Mutating a nanobody against a MerR family transcriptional regulator

How does a binder grip a surface made largely of loops, where exposed backbone and acidic side chains lie among hydrophobic ones? Polar groups that lose their water need new partners, and nonpolar groups need a close fit without crowding. This is the problem posed by our site on a MerR family transcriptional regulator from Nocardia. All structures here are computed, so read each change in binding as a prediction rather than a measurement.

Target sequence: MDDDMLFTIGALAERTGLTVKTIRFYSDKGIVPPTAHSPTGYRLYDADAAARLELVRTLRELGIGLSTVARCWRTRPL

Starting nanobody: QVQLQESGGGLVQAGGSLRLSCAASGNIFSNHEAGWYRQAPGKERELVAGITSNGSTNYADSVKGRFTISRDNAKNTVYLQMNSLKPEDTAVYYCAVMRPLDGTPLLYYAYWGQGTQVTVSS

The two are predicted to dock like this:
Amino acid sequence: MDDDMLFTIGALAERTGLTVKTIRFYSDKGIVPPTAHSPTGYRLYDADAAARLELVRTLRELGIGLSTVARCWRTRPL
Amino acid sequence: QVQLQESGGGLVQAGGSLRLSCAASGNIFSNHEAGWYRQAPGKERELVAGITSNGSTNYADSVKGRFTISRDNAKNTVYLQMNSLKPEDTAVYYCAVMRPLDGTPLLYYAYWGQGTQVTVSS
Repeated sequence: MDDDMLFTIGALAERTGLTVKTIRFYSDKGIVPPTAHSPTGYRLYDADAAARLELVRTLRELGIGLSTVARCWRTRPL
Repeated sequence: QVQLQESGGGLVQAGGSLRLSCAASGNIFSNHEAGWYRQAPGKERELVAGITSNGSTNYADSVKGRFTISRDNAKNTVYLQMNSLKPEDTAVYYCAVMRPLDGTPLLYYAYWGQGTQVTVSS
């Protein structure tokens, strides 16, 4: 059964400890784009996107720059 | 458990009109949001139009004034009237129905249709 559960930015903020503002920034930069928007326009993220966000958080805590993090997706999908 | 079936796609000349229908199994409109999305080759799926359970609507800027979303609760059907079509509207159009889980706005559950092709020729 395909799991069509989607996380809001609020759910991701609770899960990661990142602020809503930071998560929105990563989405706007294409680092962790939303999976879809709700019919009212809210950003929604599937489990793969949530996992990518957690990885981005971890890499940033280790001091890895955003351009380097973005390159992690282009040649090696998670 | 909701199943969605889109219909009404096809080939149309620029400036023309199409009406898409999305028929749902079961009563979905009392507590669900519905939307039409589209995906062109090589692009991400984008929200085109949405409608809430109480009838409020939302549109992408690129389609405002040309597209109209509506719903018929008695038929469990959502419609997208597409007027003044442009080649840039060419895409597979998907119907989706979504609801927040457990009354908090943290998680959504979504059902997607299989999609219907809309091709607008110049």

Numbering runs sequentially along each chain, without an antibody numbering scheme. In the starting model, the binder's CDR3 loop pairs its backbone with the target's: Leu106 with target Thr8, Tyr108 with target Leu6, and Ala110 with target Asp4. Nearby, binder Glu33, Leu47, Asn58 and Met98 gather around target Pro39. Every mutation is in the binder, and each variant is built on and compared with the parent, the best design so far.

Variant 1. With p.Met98Val, p.Pro105Tyr, p.Leu106His and p.Ala110Tyr, the predicted affinity declines sharply. In the parent, these CDR3 positions include Met98, resting on target Pro39 and Leu44, and Leu106, lying against target Gly10, Ala11 and Glu14. The variant has no reliable binding pose. Shortening one side chain while adding rings elsewhere may spoil the fit, but no single mutation can be blamed.

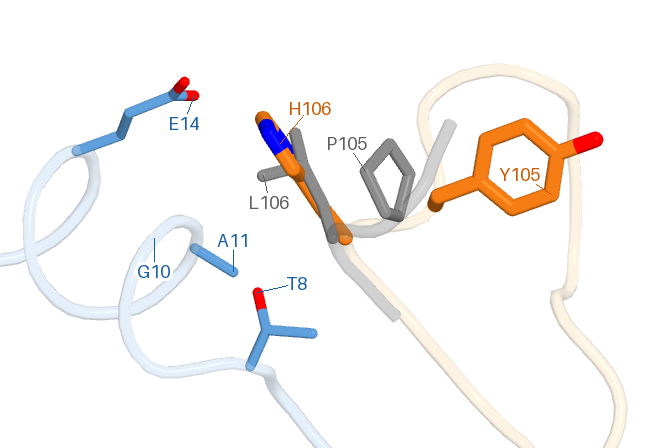
Mutations p.Leu106His and p.Pro105Tyr near target Thr8, Gly10, Ala11 and Glu14, with old side chains gray, new ones orange and target residues blue. Dashes in these pictures mark polar contacts in a single prediction; the description keeps to bonds found in a majority of the models.

Variant 2. The variant carrying p.Pro105His, p.Leu107Ile and p.Ala110Lys is predicted to bind the target far worse. Before mutation, Pro105 grazes target Thr8, Leu107 leans on target Phe7, and Ala110 on target Leu6. Afterwards the model cannot place the binder with confidence. A charged lysine may suit that leucine neighbor poorly, although the other mutations could matter as much.

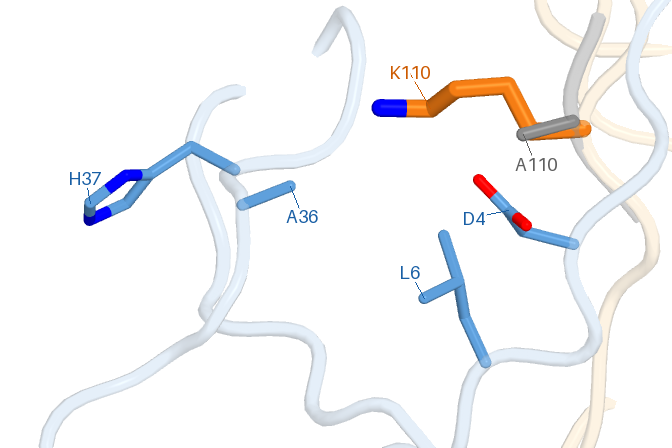
Mutation p.Ala110Lys beside target Asp4, Leu6, Ala36 and His37.

Variant 3. It seems from the model that p.Gly50Tyr, p.Leu106Glu and p.Ala110Val make binding much weaker than the parent's. No dependable pose emerges. Gly50, in CDR2, sits just at the edge of target Pro39, where a ring might not fit, and glutamate at 106 could bring a like charge toward target Glu14.

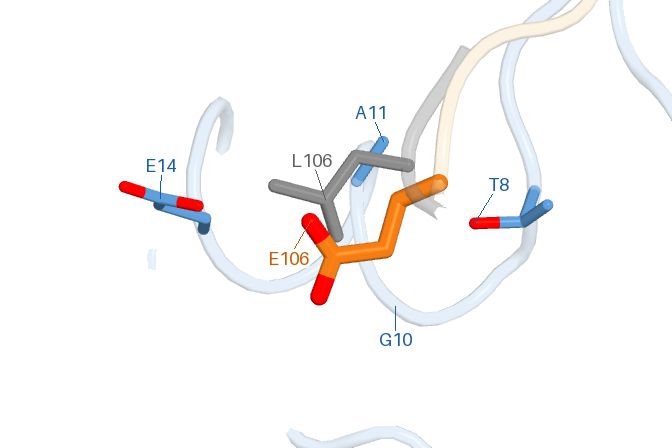
Mutation p.Leu106Glu beside target Thr8, Gly10, Ala11 and Glu14.

Variant 4. Incorporating p.Gly50Ile, p.Asn58Glu, p.Leu106Trp and p.Leu107Phe is expected to reduce affinity greatly. The parent's Asn58, in CDR2, hydrogen-bonds to the backbone of target Pro39, and glutamate lacks its side-chain donor. The other mutations all add bulk. With the new pose uncertain, lost bonding and crowding are both only plausible explanations.

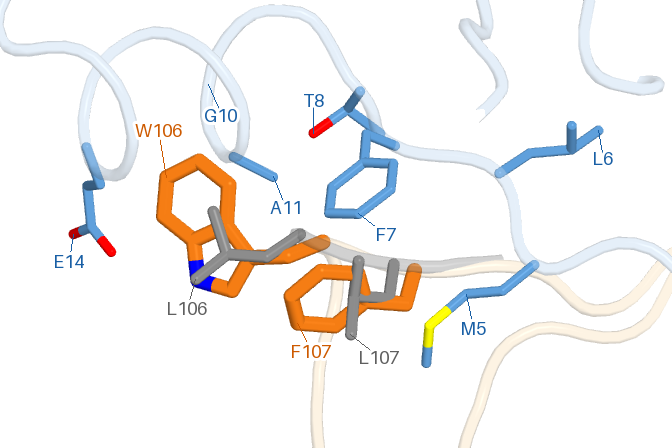
Mutations p.Leu106Trp and p.Leu107Phe near target Met5, Phe7, Thr8 and Ala11.

Variant 5. After p.Ala34Gly, p.Ile51Leu, p.Leu107Arg and p.Tyr108Asn, the modeled binder holds the target far more loosely than the parent does. Ala34 and Ile51 only skim target Pro39, whereas Leu107 covers target Phe7 and Tyr108 packs against target Thr8, Ser38 and Leu44. Making both CDR3 side chains polar may remove useful packing, though there is no trustworthy pose to check.

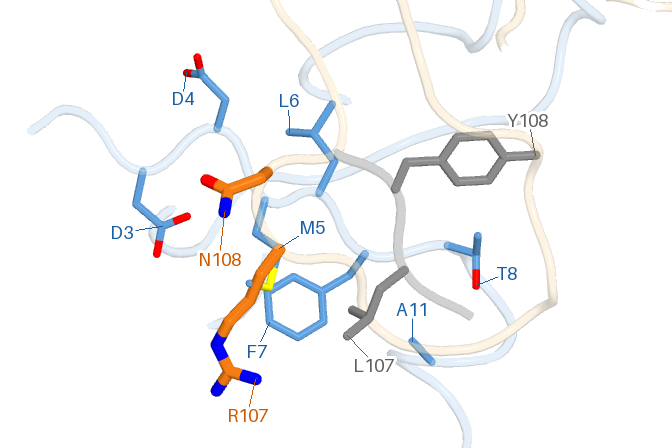
Mutations p.Tyr108Asn and p.Leu107Arg, laid onto the parent's pose, near target Leu6, Phe7 and Thr8.

Variant 6. For the p.Gly50Asn and p.Leu106Trp variant, the computed affinity falls steeply. Again the binder finds no convincing pose. Both side chains grow, one beside target Pro39 and the other against the helix bearing target Ala11, suggesting limited room in at least one place.

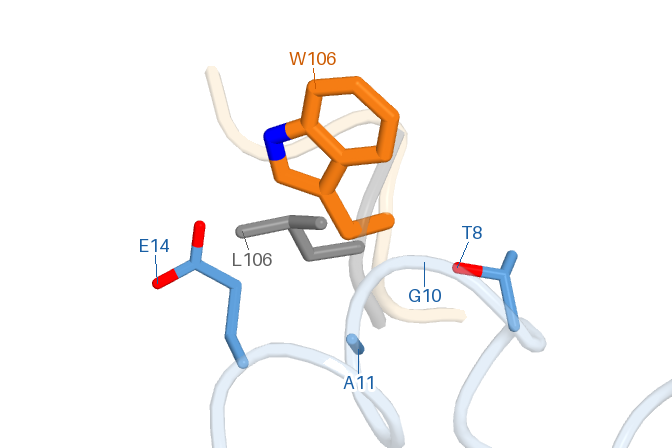
Mutation p.Leu106Trp beside target Thr8, Gly10, Ala11 and Glu14.

Variant 7. The variant with p.Ala34Gly, p.Asn58Gln, p.Leu101Asn and p.Leu106His binds worse in the prediction. His106 keeps the backbone bonds to target Thr8 and touches target Ala11, but gives up leucine's contact with target Gly10 and Glu14. The longer Gln58 bonds to the backbone of target Thr40 instead of Pro39, a shift that may be costly. Positions 34 and 101 contribute little contact before or after.

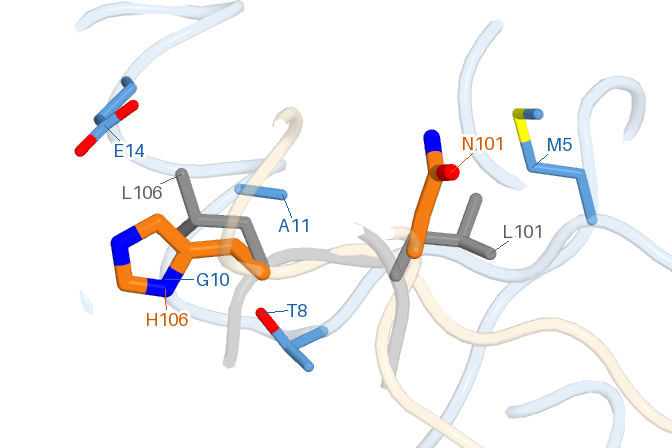
Mutations p.Leu106His and p.Leu101Asn with target Met5, Thr8, Ala11 and Glu14.

Variant 8. The p.Tyr108Asp and p.Ala110Pro variant appears, by computation, to bind much less strongly than the parent. Its pose is unresolved. Both positions normally pair with the target's backbone. Proline has no amide hydrogen to donate, and aspartate replaces a broad ring with negative charge near an already acidic stretch of the target.

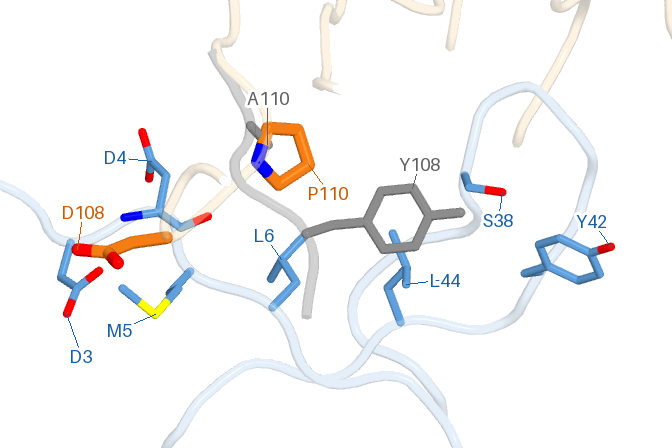
Mutations p.Tyr108Asp and p.Ala110Pro, laid onto the parent's pose, near target Asp4, Leu6, Tyr42 and Leu44.

Variant 9. Incorporating p.Thr52Ser, p.Met98Leu and p.Leu106Gly is predicted to boost affinity. Gly106 abandons the packing on target Gly10, Ala11 and Glu14 yet keeps the backbone bonds to target Thr8, so that packing looks dispensable. Leu98 adds target Ser38 to its contacts with Pro39 and Leu44, while Ser52 still just brushes target Thr40. Binder Glu33, in CDR1, gains hydrogen bonds to that threonine, though Tyr108 leaves target Leu44. The credit cannot be divided, and all three mutations pass into the new parent.

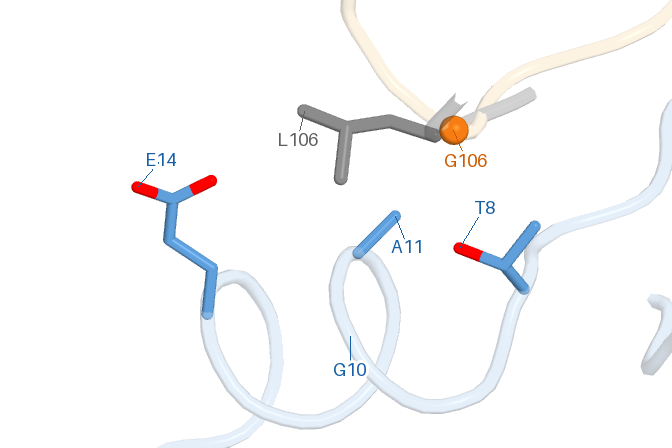
Mutation p.Leu106Gly beside target Thr8, Gly10, Ala11 and Glu14.

Variant 10. After p.Gly106Phe and p.Tyr109His, the binder is expected to grip far more loosely than the parent does. Phe106 retains the bonds to target Thr8 and reaches target Ala11, so an added contact is no guarantee of improvement. Meanwhile, Tyr109's packing on target Asp4 and Met5 dwindles to histidine's faint touch on Asp3 and Asp4, which may account for part of the loss.

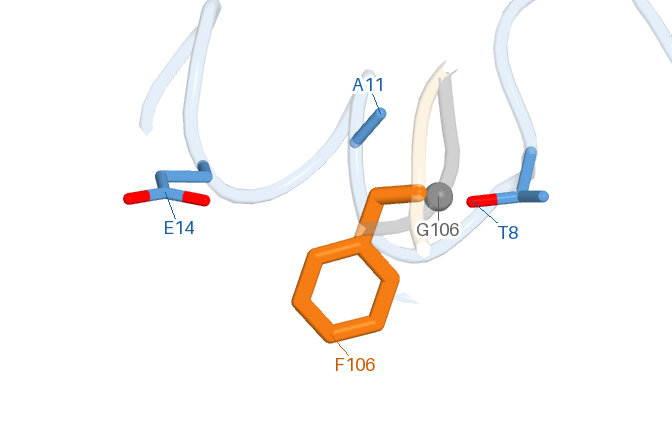
Mutation p.Gly106Phe beside target Thr8, Ala11 and Glu14.

Variant 11. With p.Thr104Leu and p.Leu107Val, the predicted affinity improves. Position 104 has no lasting target contact in either form. Val107 stays on target Phe7 but loses leucine's contact with target Met5, and Tyr108 trades packing on target Thr8 for a hydrogen bond to target Tyr42. Valine favors an extended backbone, which might help the pairing, but the contacts do not clearly explain the gain. Both mutations are carried forward.

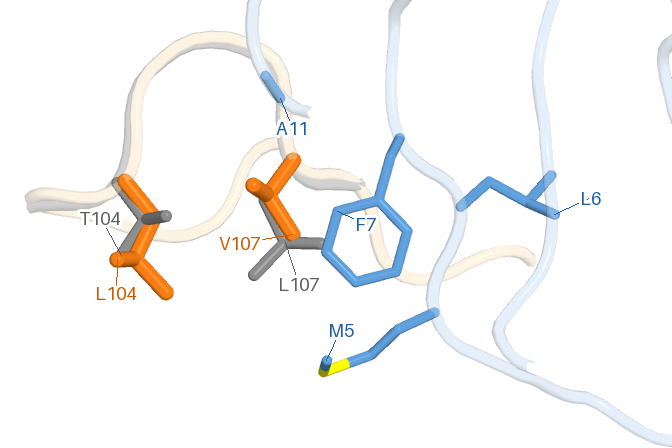
Mutations p.Leu107Val and p.Thr104Leu with target Met5, Leu6, Phe7 and Ala11.

Variant 12. The variant combining p.Asn58Asp, p.Leu101Gly, p.Gly106Phe and p.Tyr108Phe binds far worse in the model. Asp58 loses the bond to the backbone of target Pro39, as expected when a donor disappears. Phe108, lacking a hydroxyl, loses the bond to target Tyr42 and rests on target Thr8. Gly101 gives up the parent's contact with target Met5. New packing by Phe106 on target Thr8 and Ala11 evidently does not compensate.

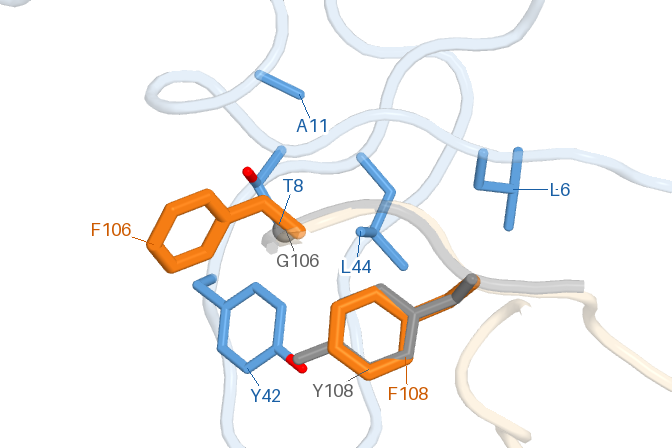
Mutations p.Tyr108Phe and p.Gly106Phe near target Leu6, Thr8, Ala11 and Tyr42.

Variant 13. It seems that p.Glu33Pro with p.Asn58Thr gives weaker predicted binding than the parent's. Glu33 hydrogen-bonds to target Thr40 and Tyr42, whereas proline can only pack against target Pro39. The shorter Thr58 loses the bond to that residue's backbone. Both mutations strip polar partners from the same target loop, the likely cause of the decline.

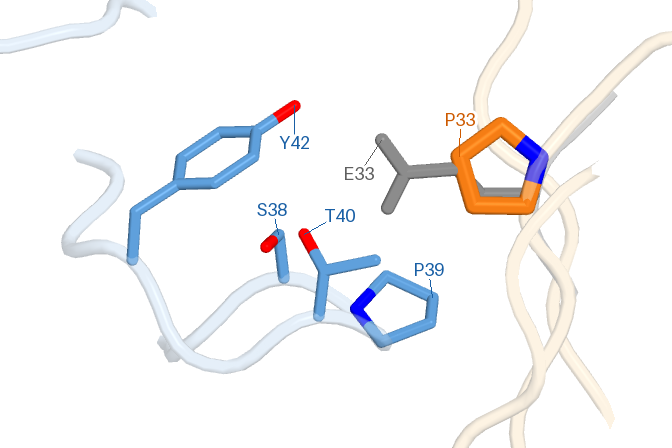
Mutation p.Glu33Pro beside target Ser38, Pro39, Thr40 and Tyr42.

Variant 14. Incorporating p.Ala34Ser, p.Asp102Arg, p.Tyr109Lys and p.Ala110Met raises the computed affinity. Where Tyr109 merely packed against target Asp3 and Asp4, Lys109 forms a salt bridge with Asp4. Met110 stays on target Leu6 but loses the backbone bond to target Asp4. Ser34 remains marginal, and Arg102 makes no stable contact. Elsewhere, Glu33 gains a bond to target Ser38, and Tyr108 returns from target Tyr42 to Thr8. Better charge matching is a reasonable inference, though no mutation is isolated. All four join the parent.

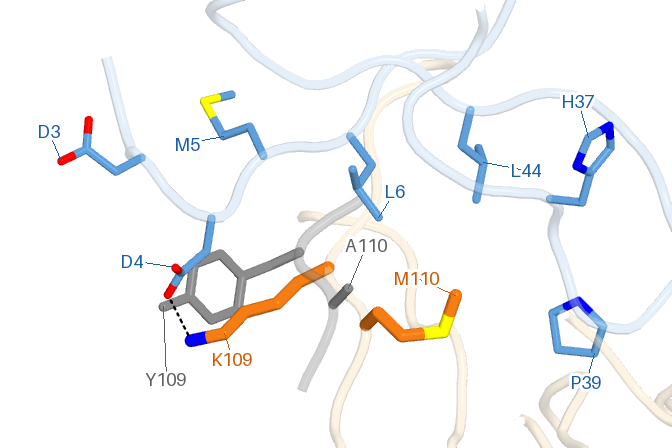
Mutations p.Ala110Met and p.Tyr109Lys near target Asp3, Asp4, Met5 and Leu6.

Variant 15. After p.Leu104Phe and p.Tyr108Gln, the binder is predicted to hold on more loosely than the parent does. Position 104 loses only a glancing contact with target Met5. Gln108 keeps the backbone pairing with target Leu6 and bonds to target Tyr42, but no longer packs on target Thr8, to which Gly106 also loses a hydrogen bond. The tyrosine may help seat this stretch of CDR3.

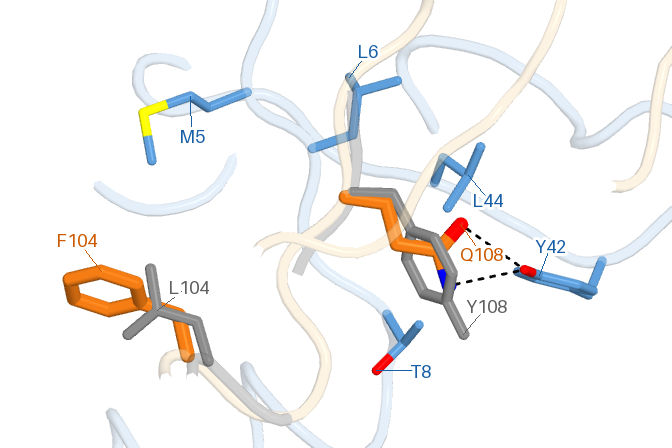
Mutations p.Tyr108Gln and p.Leu104Phe with target Met5, Leu6, Thr8 and Tyr42.

Variant 16. For the p.Ser34Tyr, p.Asn58Ser and p.Tyr108Pro variant, the modeled affinity drops heavily. Tyr34 gains no real contact, and Ser58 loses the bond to target Pro39. Pro108 retains backbone bonding to target Leu6 but no packing on target Thr8. The Glu33 bond to target Ser38 and the Lys109 salt bridge also vanish, suggesting a disturbance across the interface.

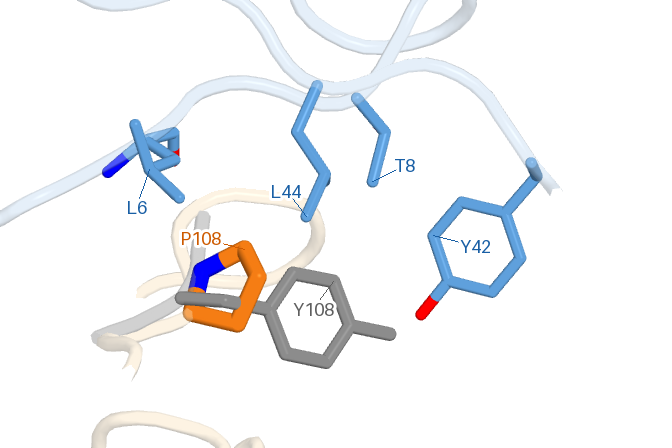
Mutation p.Tyr108Pro beside target Leu6, Thr8, Tyr42 and Leu44.

The best design overall is variant 14, which accumulates the mutations of variants 9, 11 and 14. It is predicted to bind far better than the starting nanobody, with a confidently modeled interface.

Final sequence: QVQLQESGGGLVQAGGSLRLSCAASGNIFSNHESGWYRQAPGKERELVAGISSNGSTNYADSVKGRFTISRDNAKNTVYLQMNSLKPEDTAVYYCAVLRPLRGLPGVYKMYWGQGTQVTVSS

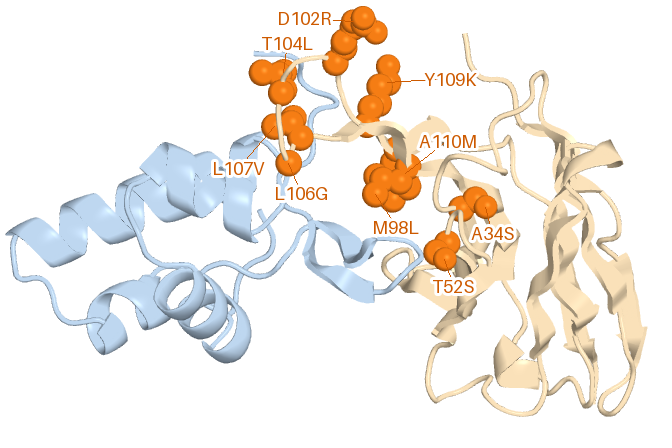
The final complex, with the target pale blue, the binder pale orange and side chains that differ from the start as orange spheres.

What does this target want? Along its segment from Asp4 to Thr8, the predictions favor backbone pairing through binder positions 106 and 108, with glycine at 106 and tyrosine at 108. They favor valine at 107 against target Met5 and Phe7, leucine at 101 against target Met5, a positive lysine at 109 facing target Asp4, and nonpolar methionine at 110 against target Leu6.

Around the target's Pro39 loop, they favor hydrophobic leucines at binder positions 47 and 98, framed by hydrogen bonds. Binder Glu33 engages target Ser38, Thr40 and Tyr42, binder Asn58 meets the backbone of target Pro39, and framework Tyr37 meets that of target His37.

The predictions discourage rings or negative charge at binder position 106, any tested side chain in place of Gly50, and the tested replacements of Glu33, Asn58 and Tyr108. Because every variant combines mutations, these preferences are best supported as a set.